# Editing a minibinder against a DUF4251 domain-containing protein

The binder covers a patch of strands and loops on a DUF4251 domain-containing protein from Odoribacteraceae, where tryptophan, methionine and phenylalanine lie among small and polar residues.

Target sequence: MKKIIFLLAMTTFLFSDFAMQAQTKKELRAKRKAHRECMRMHNRMVREQQNMIAYQDAVKALKSNSWVLQANTLFNNFGAAIPVTNNLNFVAMDNNQVSLQLAFNGFNPGPNGLGGITLTGWPSSINERVDKNGNITYTFNVMGAALFAQVTVRLGYGSNYSTVTVSSNTNGRELTFSGNLVPYSQSNIFQSGFSF

Starting binder sequence: SVEEFERLFDEVIRLVAERLPGEIAERQRQLKKKMAEKFPKASPRAQQNAGQLLKAFIENLPKLDEEEGVELFEALIQNMDRILN

Binder helices 3 and 4 lie against target W122, M143 and F148. The binder has 85 residues, so any higher number here belongs to the target. All structures and effects come from computer prediction, not measurement. Each variant is built on and compared with the reference, the best design up to that point.

## Polar contacts around the patch

What happens with K to H at position 41, Q to K at position 52 and R to K at position 82?

Predicted affinity falls sharply. In the reference, Q52 hydrogen-bonds to target N169, while R82 bonds to the backbone of A145 and rests on T170. K41 has no lasting contact. The variant cannot be placed reliably, and no single edit can be blamed.

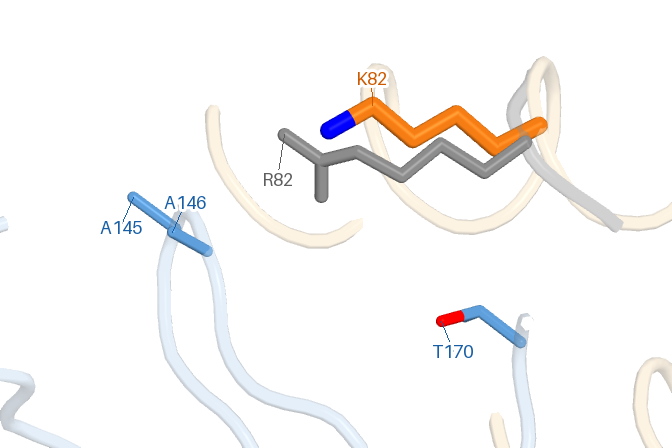
R to K at position 82 is overlaid on the reference pose, with the old side chain gray, the new one orange and target A145, A146 and T170 blue. Throughout, dashed lines are the polar contacts of just the one model drawn; a bond that most other predictions lack is treated as absent in the text.

How does helix 4 take V to E at position 70, Q to E at position 78 and R to L at position 82?

The set is predicted to be very damaging. V70 has no stable target contact and Q78 only grazes A145. Leucine cannot make R82's hydrogen bond, a possible cause, but the edits are not separated and the variant's pose is uncertain.

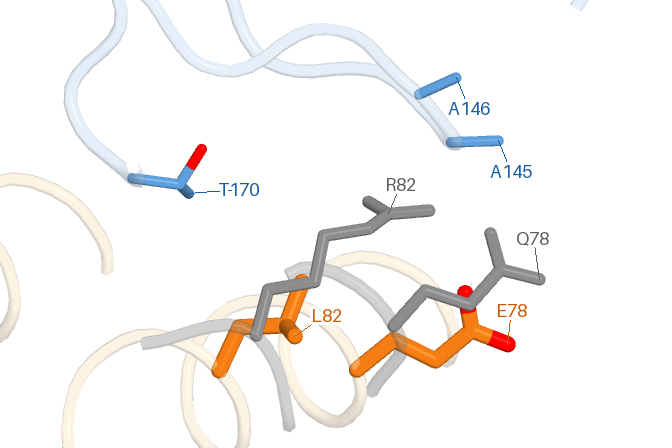
R to L at position 82 and Q to E at position 78 appear with target A145, A146 and T170.

What about N to I at position 60, in helix 3?

This variant is predicted to bind far more weakly. N60 hydrogen-bonds to the backbone of target P123, which an isoleucine side chain cannot do. No dependable pose emerges, suggesting that the starting design cannot spare this bond.

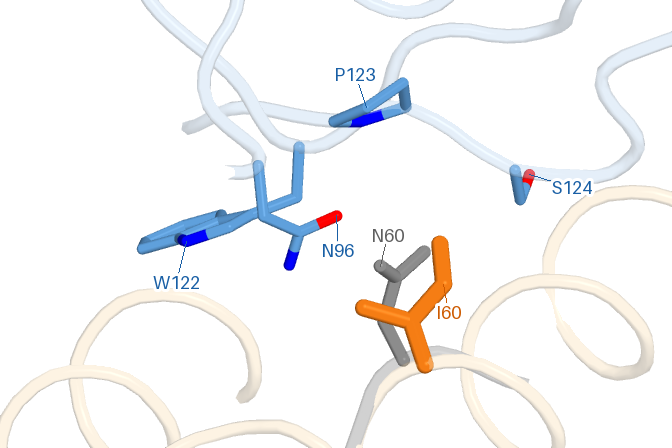
N to I at position 60 is overlaid on the reference pose near target N96, W122, P123 and S124.

How does Q to M at position 52 fare?

It is predicted to impair binding severely. Methionine lacks the amide that links this helix 3 position to target N169, and the binder's placement becomes unclear. That link may matter in the starting design, which remains the reference.

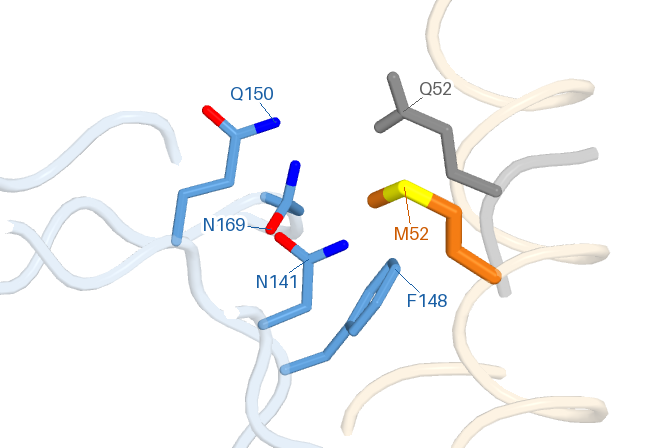
Q to M at position 52 is overlaid on the reference pose near target F148, Q150 and N169.

## Helix 4 beside target W122

What does E to K at position 68 do?

It is predicted to improve binding, and K68 enters the reference. Both side chains only brush target W122. Elsewhere, A56 and F57 lose contact with M143, and E59 loses a hydrogen bond to S125. These contacts do not explain the gain, though the charge reversal might contribute.

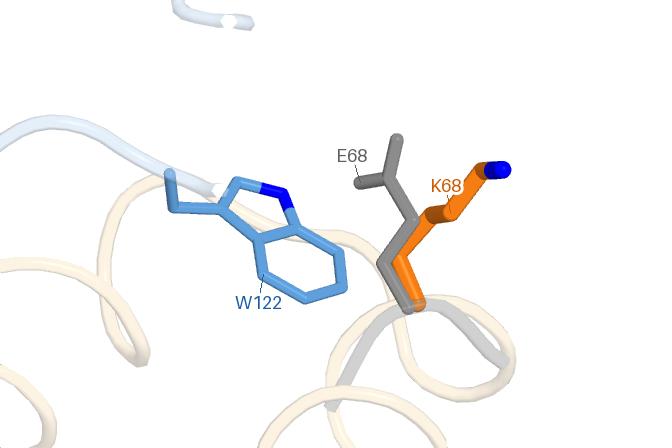
E to K at position 68 is shown beside target W122.

And E to Y at position 71?

Predicted affinity falls steeply. Tyrosine keeps the glutamate's packing against target W122 and also reaches A145, while N49 adds packing against N169, and A56 and F57 return to M143. The added contacts leave the loss unexplained.

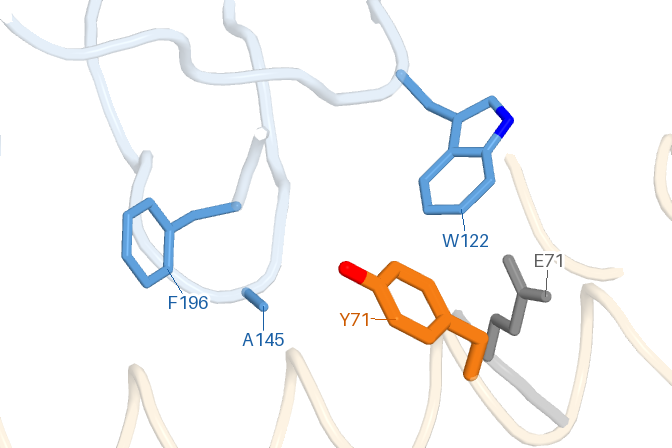
E to Y at position 71 is shown with target W122, A145 and F196.

## Hydrogen bonds along helix 3

What follows from N to M at position 49?

The edit is predicted to be highly damaging. In the reference, N49 hydrogen-bonds to both the backbone and side chain of target N169. Methionine gives no trustworthy pose, so a short amide probably suits this target loop better.

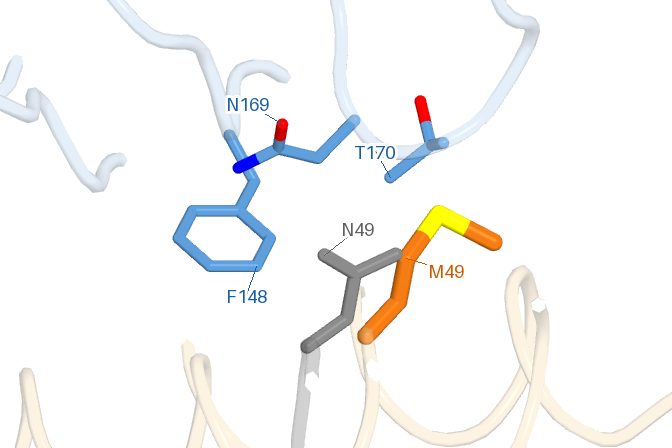
N to M at position 49 appears with target F148, N169 and T170.

How does the binder respond to E to N at position 59?

It is predicted to bind much more weakly. E59 lies against target S124 and hydrogen-bonds to the backbone of S125. Asparagine may lack the necessary reach or charge, although its own contacts cannot be assigned.

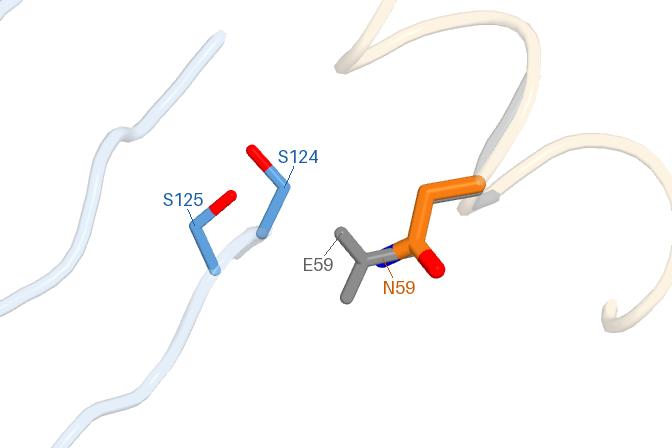
E to N at position 59 is overlaid on the reference pose beside target S124 and S125.

## On and around the target's strands

What is the effect of L to W at position 76, in helix 4?

Predicted affinity falls. Leucine only skims target M143, whereas tryptophan presses against it, and N49 gains packing with N169. The bulky ring may carry a cost that these contacts do not reveal.

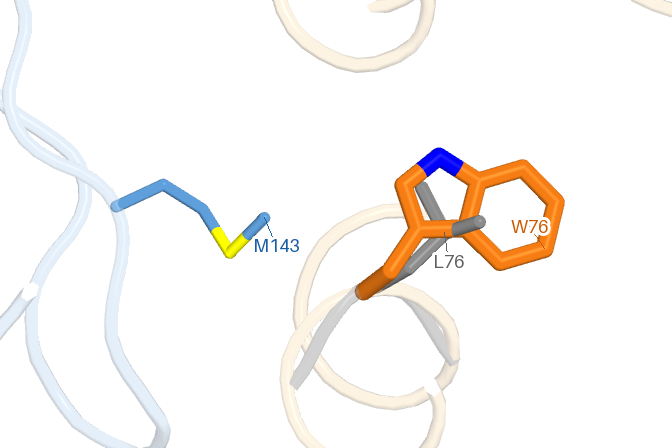
L to W at position 76 is shown beside target M143.

What comes of L to A at position 53, K to T at position 63 and L to K at position 72?

Together they are predicted to impair binding greatly. L53 covers target M143 and F148, L72 covers W122 and M143, and K63 just reaches N96. The variant has no settled pose. Shrinking one leucine and charging the other plausibly disrupts hydrophobic packing, though neither is tested alone.

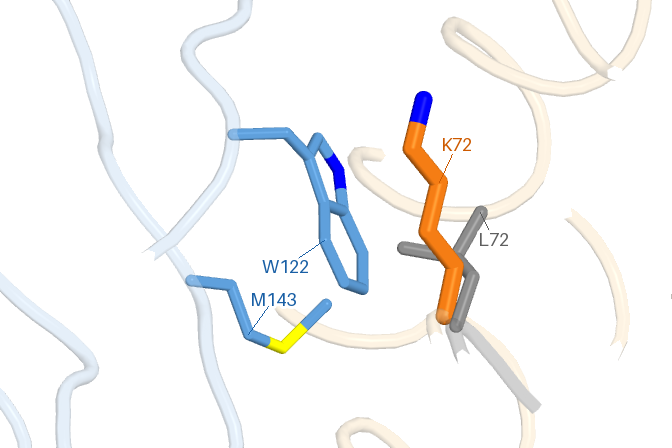
L to K at position 72 appears with target W122 and M143.

What about L to I at position 64, in the loop between helices 3 and 4?

The variant is predicted to bind more weakly. Leucine sits against target W122, while isoleucine makes only glancing contact with it and N96. Although F57 regains M143, branching nearer the backbone seems to fit this spot less well.

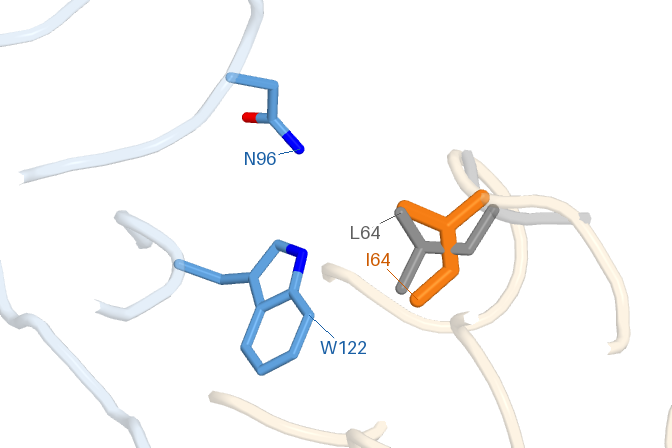
L to I at position 64 is shown with target N96 and W122.

How does Q to M at position 52 fare on the current reference?

Predicted affinity rises, and M52 is carried forward. The hydrogen bond to target N169 gives way to packing against Q150, which suits a flexible nonpolar chain, and A56 meets M143 again. Only K68 distinguishes this variant from the earlier one with M52, so the edit's effect appears to depend on its background.

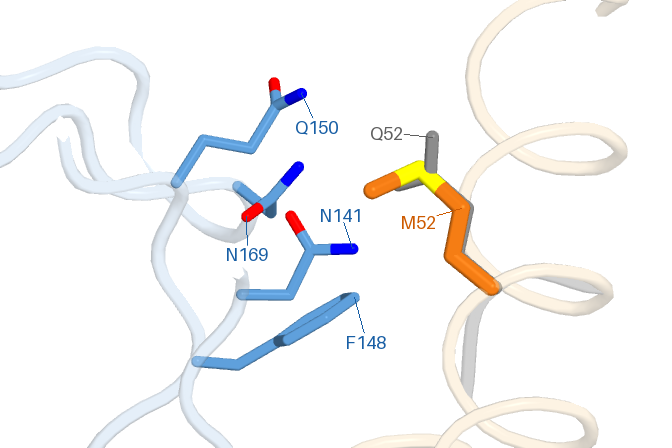
Q to M at position 52 appears with target F148, Q150 and N169.

What does A to T at position 56, a helical turn away, do?

It is predicted to be tolerated, with about the same binding, and the reference keeps alanine. Threonine retains contact with target M143 and adds packing and a hydrogen bond to S124. M52 meanwhile shifts from Q150 to F148, so gains and losses may cancel.

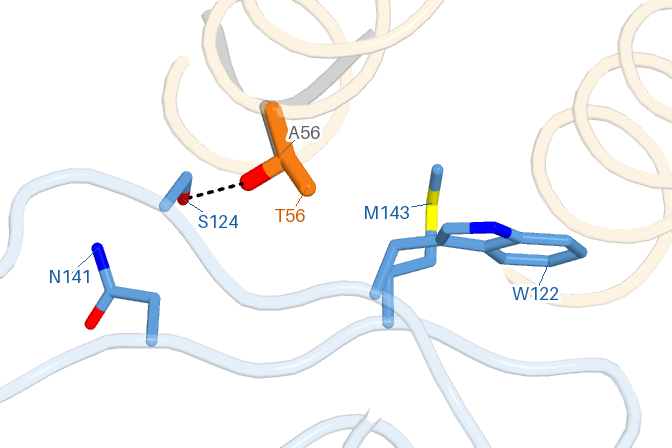
A to T at position 56 is shown with target W122, S124 and M143.

## Across the binder's helices

What happens with K to I at position 63, A to W at position 75 and I to W at position 83?

The combination is predicted to be severely damaging. In the reference, K63 grazes target N96, A75 nestles against G144, and I83 rests on F148. Tryptophans may overcrowd those last two sites, but the pose is unresolved and the edits' shares are unknown.

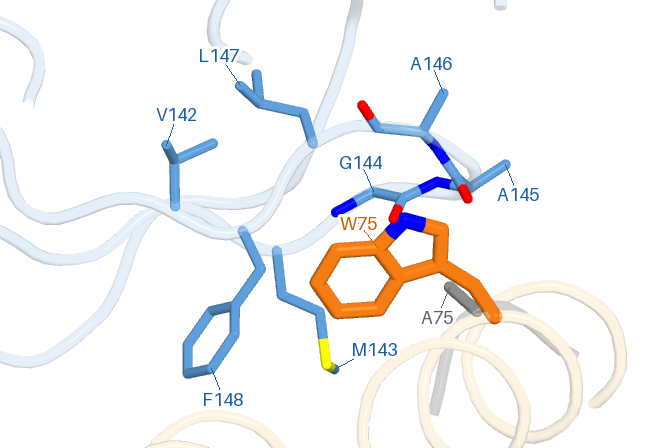
A to W at position 75 is overlaid on the reference pose beside target V142 through F148.

And E to K at position 74, in helix 4?

This is predicted to impair binding. Neither side chain holds a contact with the target, but A56 loses M143, so the effect is presumably indirect. The predicted benefit of lysine at position 68 does not extend to this site.

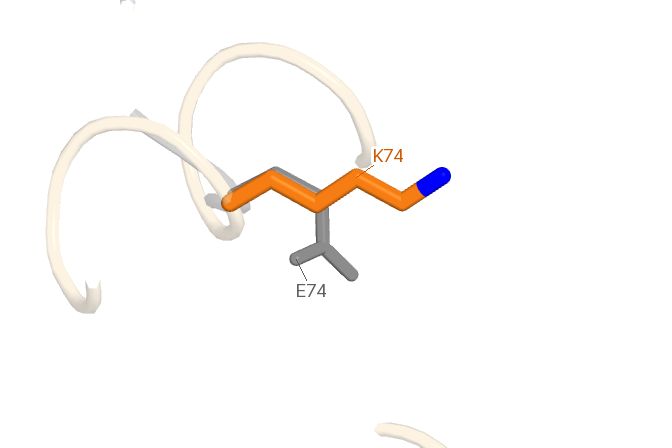
E to K at position 74 is shown with no target residue near enough to draw.

What results from Q to L at position 28, E to R at position 37 and N to I at position 60?

The set is predicted to be advantageous, and all three edits are kept. Positions 28 and 37, in helix 2, make no consistent target contact before or after. N60's hydrogen bonds to target N96 and the P123 backbone are replaced by I60 packing against W122, S124 and M143. N49 adds packing with N169, and F57 gains M143 as A56 loses it. Isoleucine plausibly suits this largely nonpolar spot, but alone on the starting design it is predicted to be very damaging, so the earlier or accompanying edits probably matter.

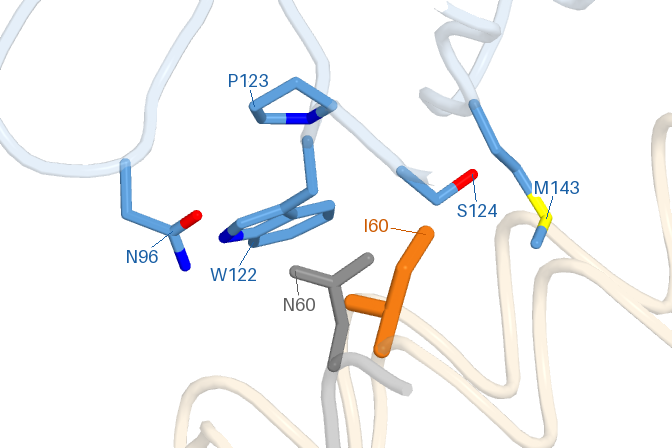
N to I at position 60 appears with target N96, W122, P123, S124 and M143.

## The interface as a whole

Which design comes out best?

It carries L28, R37, M52, I60 and K68. Its interface is modelled with confidence, and it is predicted to bind far more tightly than the starting design.

Final binder sequence: SVEEFERLFDEVIRLVAERLPGEIAERLRQLKKKMARKFPKASPRAQQNAGMLLKAFIEILPKLDEEKGVELFEALIQNMDRILN

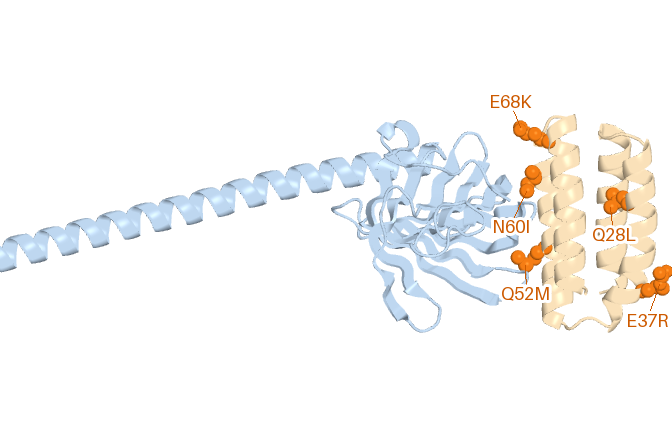
The final complex shows the target in pale blue and the binder in pale orange, with side chains that differ from the start as orange spheres.

What does this target want from a binder?

The predictions favor nonpolar cover for target W122, M143 and F148, supplied by binder L53, F57, I60, L64, L72 and I83, with K68 and E71 also against W122 and a small A75 against G144. Around this core they favor hydrogen-bonding side chains: N49 to target N169, E59 to S125, and probably R82 to the A145 backbone. N79 bonds to the G144 backbone but is never varied.

Nonpolar M52 and I60 are favored only in designs that already carry other edits, including K68. The predictions argue against aromatic bulk at positions 71 and 76, isoleucine at 64, lysine at 74, methionine at 49 and asparagine at 59, even where such an edit adds contacts.